# Designing a minibinder for a Sphingobacteriaceae DUF4252 domain-containing protein

Target sequence: MKRYLIILLLLTGACAYGQGVTFNDLTNLSHLDNGEANTYLTQARSFRLDNSQAVNRQLIEQYKKAGENAKYEIVEVGNGIPLGDGAMLRTVYYKSNNKQFISNLISQAAKSGLKLSFKGLDDTKNIFIFDDDLYNITINLDLYGKFGMVIVKQKELQEY

Starting binder: DKIIKSEKGREFRVRLKDEYEDDEGDRVLVYHVTLVSDPSKSMDFKVYINPETKDIIGEALPSGFSEEEMLEVYNLIKKLYEENQ

This is the structural model for those sequences.
Amino acid sequence: MKRYLIILLLLTGACAYGQGVTFNDLTNLSHLDNGEANTYLTQARSFRLDNSQAVNRQLIEQYKKAGENAKYEIVEVGNGIPLGDGAMLRTVYYKSNNKQFISNLISQAAKSGLKLSFKGLDDTKNIFIFDDDLYNITINLDLYGKFGMVIVKQKELQEY
Amino acid sequence: DKIIKSEKGREFRVRLKDEYEDDEGDRVLVYHVTLVSDPSKSMDFKVYINPETKDIIGEALPSGFSEEEMLEVYNLIKKLYEENQ
């Protein structure tokens, strides 16, 4: 019986397509400047730069990865709050029309040790907020599963 | 019933509806929350309190409230609870 469970798990893993970005990808990106994020997304994660705009002297860049059956992933970098002397608290946006990718990110956030601080449901979406000393993470999943968004906000470390 | 007011001026009427301990040992408070300017708009709002860490988790049950209104209620109820400790 245990052999069949192990084999089934391996076969399930082998048949999984489009795992999407991971929660660690998004938190890693929140520590990268735009050039580092470009390398990460285009060379290691198969994204393509789709749009680049200067907004309030911040370069905002959107990266897109197309999947099967009109599925897509979008990562946006460059948003944040300047701290002075060149440091920045960055915000990374992730968007997808693949409900499974958003659900996977909810599960990964929960397993990573971040504390769920809020959950709710409005007329259009489920809302989950995870929080710790380093990050505030908002995950929105449309009720009909056509759209989801993850917002990773880096927090300033408290020194006492 | 208490009336609490957000920074944007919205007022909510809050009534403690239920209190119990869940299977994981958290204290659960269930509030009935009504928007004062439109009393037809109400929700049940749960707060889960870890007795060791004092962490507070909010859960807005299905209602007509927007995400912004839910988060205003969460922050106000969390503040109300912390002030009474």
């Amino acid at each position: 019986m245990k052999r069949y469970l192990i084999i089934l798990l391996l076969l399930t893993g082998a048949c999984a397509y489009g795992q999407g970005v991971t929660f660690n990808d998004l938190t890693n990106l929140s520590h990268l400047d735009n050039g580092e994020a470009n390398t990460y997304l285009t060379q290691a994660r198969s994204f393509r730069l789709d749009n680049s705009q200067a907004v309030n002297r911040q370069l905002i860049e959107q990266y897109k990865k197309a999947g099967e059956n009109a599925k897509y992933e979008i990562v946006e970098v460059g948003n944040g709050i300047p701290l002075g002397d060149g440091a920045m608290l960055r915000t990374v946006y992730y968007k997808s029309n693949n409900k499974q990718f958003i659900s996977n990110l909810i599960s990964q956030a929960a397993k990573s040790g971040l504390k769920l601080s809020f959950k709710g449901l409005d007329d259009t979406k489920n809302i989950f907020i995870f929080d710790d000393d380093l990050y505030n993470i908002t995950i929105n999943l449309d009720l009909y599963g056509k759209f989801g968004m993850v917002i990773v906000k880096q927090k300033e470390l408290q020194e006492y | 019933d208490k009336i609490i007011k957000s920074e944007k001026g919205r007022e909510f009427r809050v009534r403690l509806k239920d209190e119990y301990e869940d299977d994981e040992g958290d204290r659960v408070l269930v509030y009935h929350v009504t928007l004062v300017s439109d009393p037809s708009k109400s929700m049940d709002f749960k707060v889960y309190i870890n007795p060791e860490t004092k962490d507070i988790i909010g859960e807005a049950l299905p209602s007509g409230f927007s995400e912004e209104e839910m988060l205003e209620v969460y922050n106000l109820i969390k503040k109300l609870y912390e002030e009474n400790q």

Every structure and binding outcome here comes from computation, not from experiment.

## Glu67Phe and Met70Trp

What happens when two positions on the binder's helix become aromatic? Predicted binding is sharply reduced. Originally, Glu67 forms a salt bridge with target Lys125, and Met70 rests against target Phe118, Leu121 and Asp122. The variant cannot be placed reliably; the rings may be too bulky, but neither can be blamed alone.

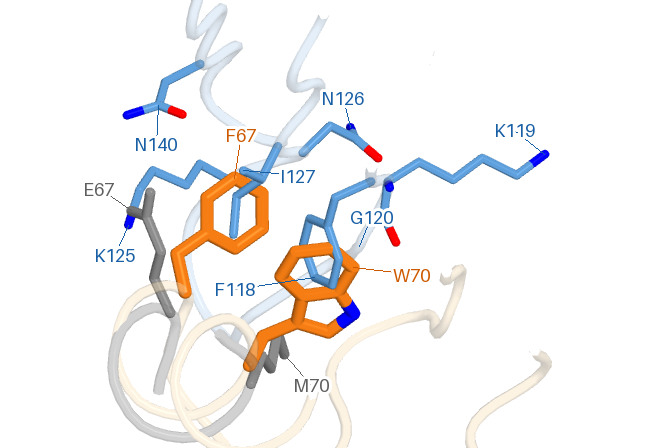
Glu67Phe and Met70Trp overlaid on the earlier pose near Phe118, Lys125 and Ile127, with old side chains gray, new ones orange and target residues blue. Each close-up shows one of several predicted models, with close polar atoms joined by dashes; only those that persist from model to model count as bonds in the text.

## Phe45Met and Met70Gln

How does Phe45Met, in the binder's fourth strand, fare alongside Met70Gln? The pair is predicted to impair binding severely. Both original side chains touch target Phe118, so weaker hydrophobic cover for that ring is a possible cause, though the variant's placement is uncertain.

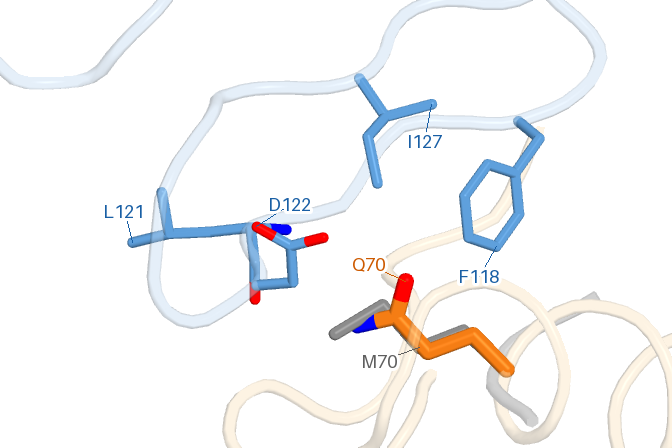
Met70Gln overlaid on the earlier pose near target Phe118, Leu121 and Asp122.

## Met70Gln

And Met70Gln by itself? Predicted binding is reduced. Glutamine hydrogen-bonds to the backbone of target Leu121, which apparently does not repay the loss of methionine's packing here.

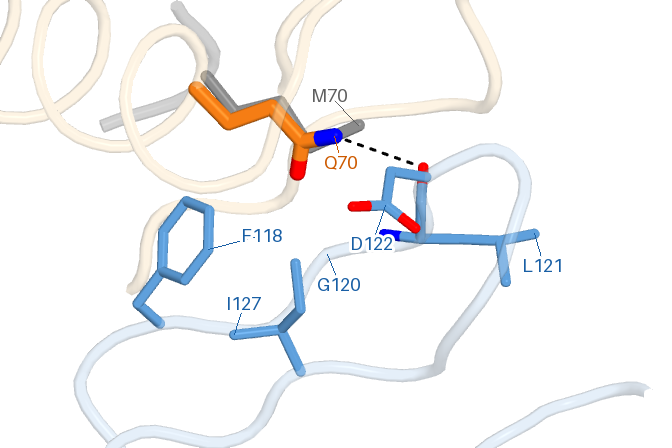
Met70Gln beside target Phe118, Leu121 and Asp122.

## Glu67Gln

What does Glu67Gln do? Predicted binding is improved, and this variant becomes the running best. Glutamate pairs with target Lys125 but also sits near the negative Asp122. Glutamine keeps contact with Lys125 and Ile127 and adds a hydrogen bond to target Asn140. That bond and relief from charge repulsion probably outweigh the lost salt bridge.

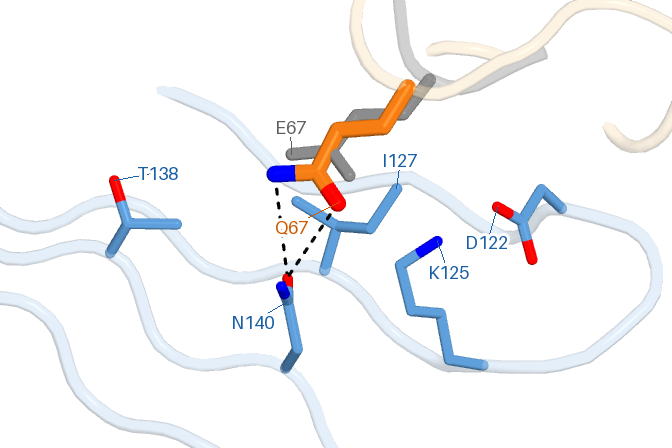
Glu67Gln among target Asp122, Lys125, Ile127 and Asn140.

## Met70Gln with Gln67 in place

Does Met70Gln behave differently on this background? No, it is again predicted to impair binding. It trades packing against target Phe118 and Asp122 for the same backbone hydrogen bond to Leu121, and Met70 stays.

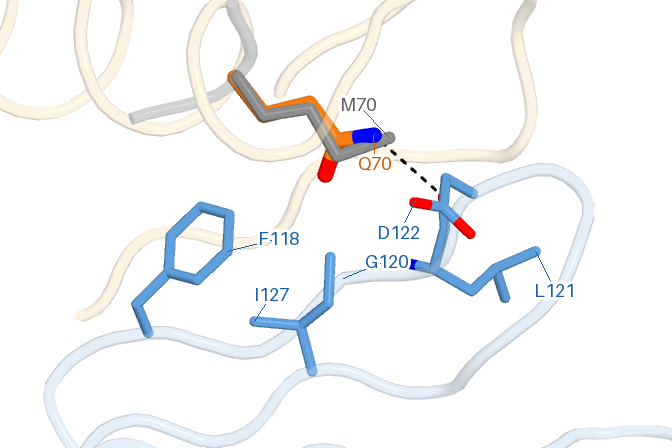
Met70Gln near target Phe118, Gly120, Leu121 and Asp122.

## Ile57Tyr

What comes of Ile57Tyr, in the binder's fifth strand? Predicted binding is essentially unchanged, so the mutation is not kept. Isoleucine only grazes the target, whereas tyrosine lies along its strand from Leu116 to Lys119. Binder Glu59 loses its packing against Lys119, however, which may cancel the gain.

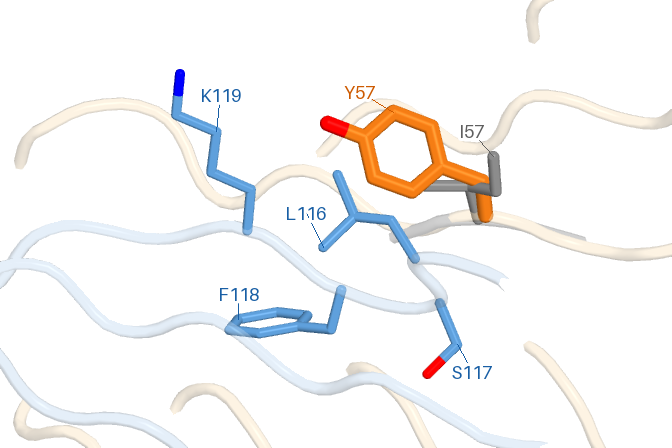
Ile57Tyr alongside target Leu116, Ser117, Phe118 and Lys119.

## Met70Gln and Tyr74Phe

What if Met70Gln comes with Tyr74Phe, a turn further along the helix? Predicted binding is improved, and both mutations enter the running best. Gln70 again bonds to the backbone of target Leu121. Phe74 gives up tyrosine's hydrogen bond to the backbone of target Ser117 and nestles against Ser117 and Phe118.

Since Met70Gln alone is unfavorable on the same background, Tyr74Phe makes the difference, at least in this pairing. A fully nonpolar ring may suit the surroundings of Phe118 better.

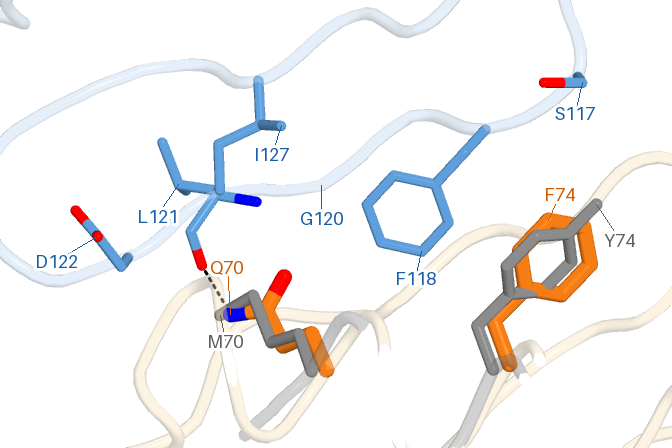
Met70Gln and Tyr74Phe near target Ser117, Phe118 and Leu121.

## Glu59Gln

How does the fifth strand respond to Glu59Gln? Predicted binding is greatly reduced. Both side chains merely brush target Lys119, so the contacts do not explain the drop. Glu59 forms a salt bridge with that lysine in the starting design, and its charge may still matter.

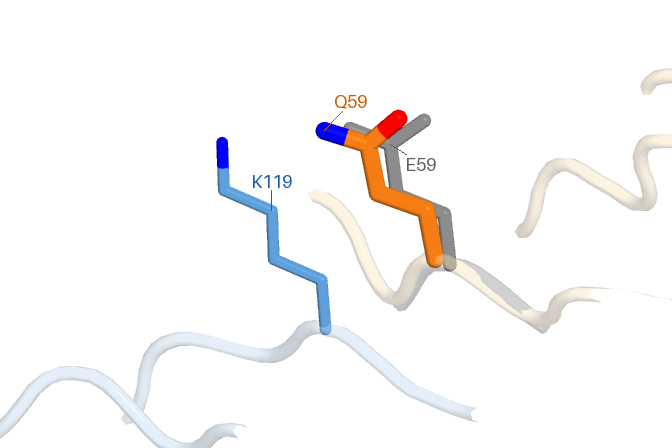
Glu59Gln next to target Lys119.

## Phe45Tyr and Glu59Lys

What about Phe45Tyr with Glu59Lys? Together they are predicted to impair binding heavily, and no dependable arrangement emerges. One adds a hydroxyl to a ring touching target Phe118, and the other puts a positive charge near target Lys119. Either could be responsible.

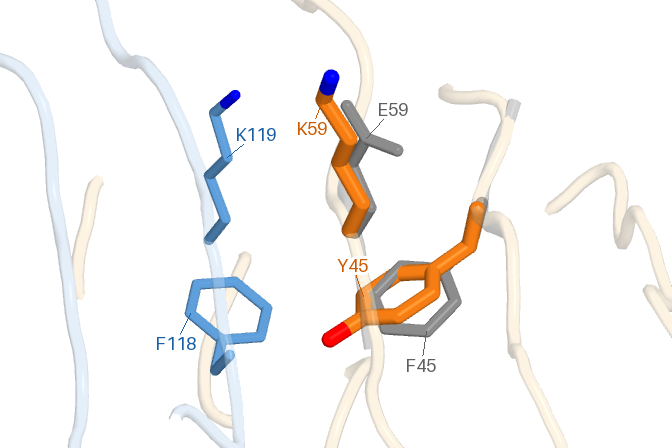
Phe45Tyr and Glu59Lys overlaid on the earlier pose near target Phe118 and Lys119.

## Glu59Asp and Ala60Phe

Can the strand take Glu59Asp and Ala60Phe together? Predicted binding falls steeply, and the binder's position becomes uncertain. Aspartate keeps the charge but shortens its reach. Ala60 sits against target Phe118 while its backbone hydrogen-bonds to that of Lys119, so a ring here might pry the strands apart. The two effects cannot be separated.

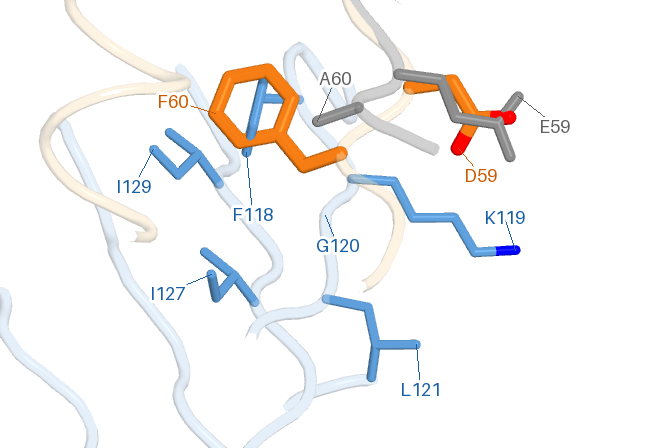
Glu59Asp and Ala60Phe overlaid on the earlier pose near target Phe118, Lys119 and Ile129.

## Gly58Trp

What follows from Gly58Trp, in the same strand? Predicted binding is drastically reduced. Gly58 makes backbone hydrogen bonds with target Ser117 and Lys119, pairing the two proteins' strands. With tryptophan there is no trustworthy model of the complex, suggesting that this close approach leaves no room for a large side chain.

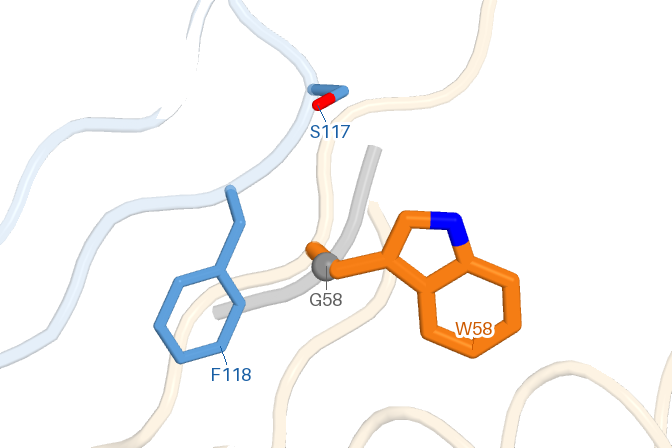
Gly58Trp beside target Ser117 and Phe118.

## Ala60Trp and Phe74Met

How do Ala60Trp and Phe74Met fare? They are predicted to impair binding greatly, with no reliable fit to the target. Both original residues touch target Phe118. Tryptophan may crowd it and methionine may cover it less well than a flat ring, but their shares of the loss are unknown.

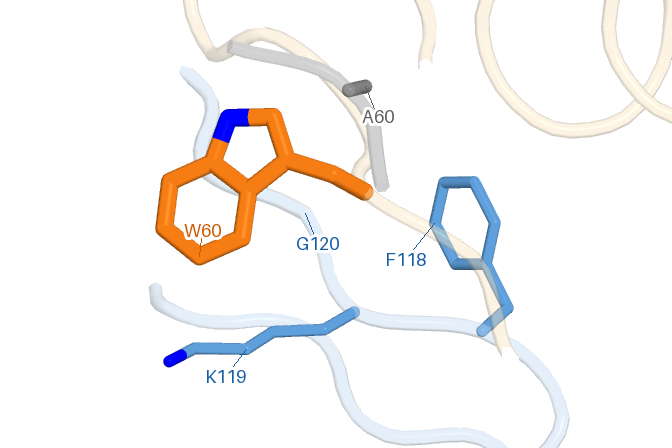
Ala60Trp overlaid on the earlier pose near target Phe118, Lys119 and Gly120.

## Glu59Leu

Does a hydrophobic swap, Glu59Leu, change the picture? Predicted binding is again much reduced, this time without a credible placement. Leucine, like glutamine, lacks a negative charge, which supports the inference that attraction to target Lys119 matters despite the light contact.

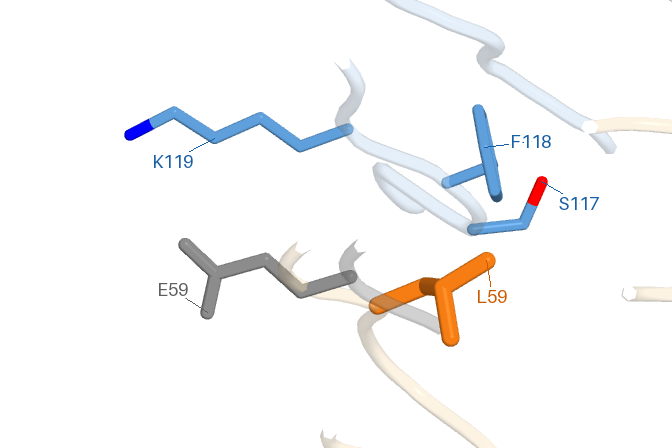
Glu59Leu overlaid on the earlier pose near target Ser117, Phe118 and Lys119.

## Ala60Gln

What does Ala60Gln do alone? It causes a large loss of predicted binding and leaves the complex ill defined. A longer, polar side chain probably fits poorly where alanine's methyl meets target Phe118, and may disturb the backbone pairing with Lys119.

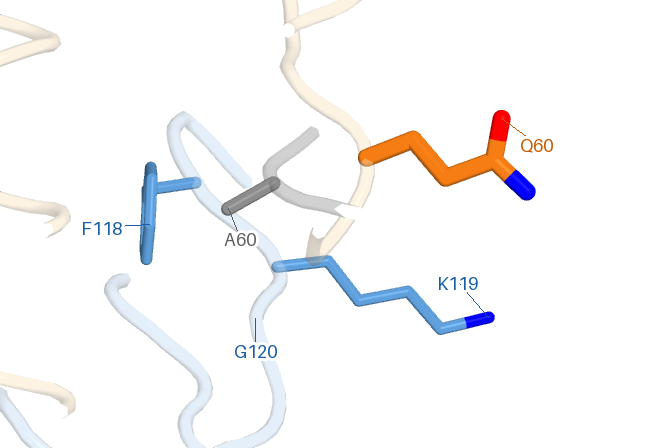
Ala60Gln overlaid on the earlier pose near target Phe118, Lys119 and Gly120.

## Ser63Arg

What about Ser63Arg, in the loop before the binder's helix? It is predicted to impair binding severely, and the variant has no convincing bound position. Serine makes only glancing contact with target Asp123, an acid that might seem to suit arginine. The contacts leave this result unexplained.

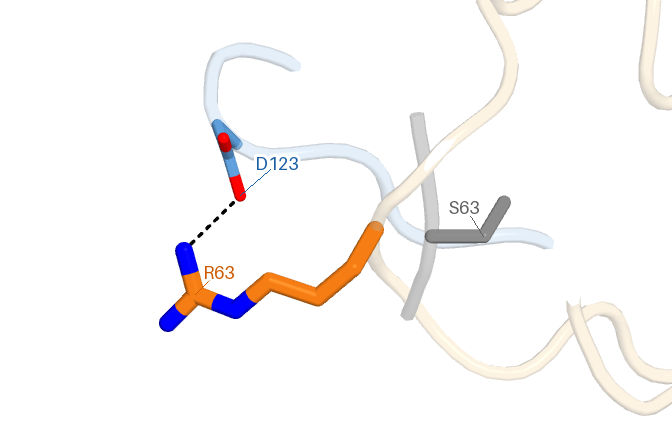
Ser63Arg near target Asp123.

## Ala60Leu and Pro62Lys

What happens when Ala60Leu accompanies the loop mutation Pro62Lys? Predicted binding is strongly reduced. Leu60 keeps the backbone bond to target Lys119 but loses alanine's packing against Phe118, and Lys62 hardly reaches target Leu121, where proline sat snugly. Binder Gln67 also loses a hydrogen bond to target Lys125. Extra bulk or a looser loop could be the cause.

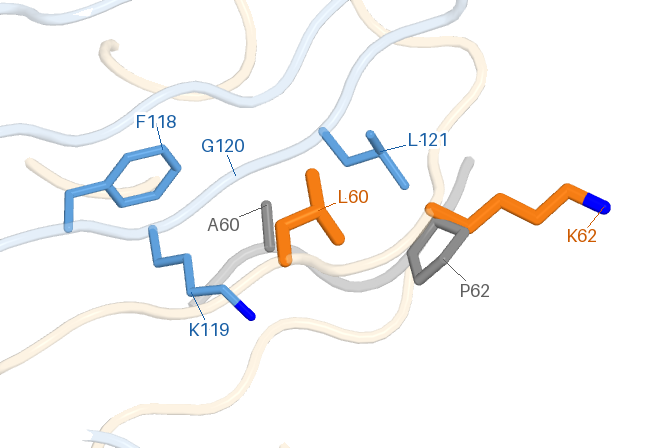
Ala60Leu and Pro62Lys beside target Phe118, Lys119 and Leu121.

## Phe45Leu and Ile57Tyr

What results from combining Phe45Leu with Ile57Tyr? Predicted binding is improved, and both join the running best. Leu45 has only a faint contact with target Phe118, while Tyr57 spans target Leu116 to Lys119, where isoleucine rested against Ser117. Binder Gln70 now meets Phe118 too.

The smaller leucine may let its neighbors settle around that ring. Still, Ile57Tyr was neutral on an earlier background and Phe45Leu is untested alone, so the credit belongs to the pair.

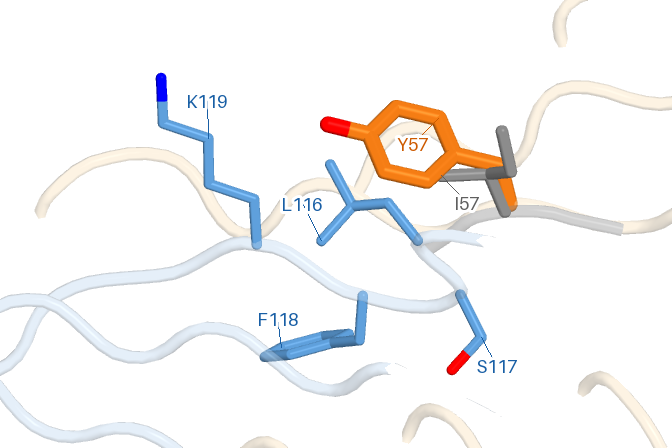
Ile57Tyr along target Leu116, Ser117, Phe118 and Lys119.

## The overall best design

Which design comes out on top? The one carrying Phe45Leu, Ile57Tyr, Glu67Gln, Met70Gln and Tyr74Phe. Its predicted binding is greatly improved over the start, and its interface is modelled with confidence.

Final binder: DKIIKSEKGREFRVRLKDEYEDDEGDRVLVYHVTLVSDPSKSMDLKVYINPETKDIYGEALPSGFSQEEQLEVFNLIKKLYEENQ

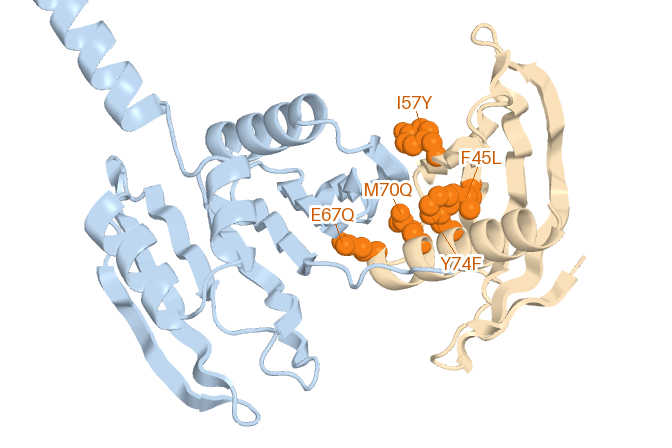
The final complex, with the target pale blue, the binder pale orange and the mutated side chains as orange spheres.

## What the target wants

What do the predictions favor? At the center, they favor a binder strand paired with the backbone of target Ser117 and Lys119 through the small residues Gly58 and Ala60. Target Phe118 is surrounded by binder Tyr57, Ala60, Gln70, Leu71 and Phe74, with the nonpolar Leu71 also reaching target Ile129. Gln70 is favored only once Phe74 accompanies it, and Tyr57 shows a gain only in the variant with Leu45.

Around this core, the predictions favor neutral Gln67 bonding to target Asn140 and acidic Glu59 near target Lys119. The best design also retains Asp55, salt-bridged to target Lys115, and Pro62 against target Leu121.

They argue against bulky side chains at binder positions 58 and 60, loss of the charge at 59, arginine at 63, and large rings at 67 and 70 together.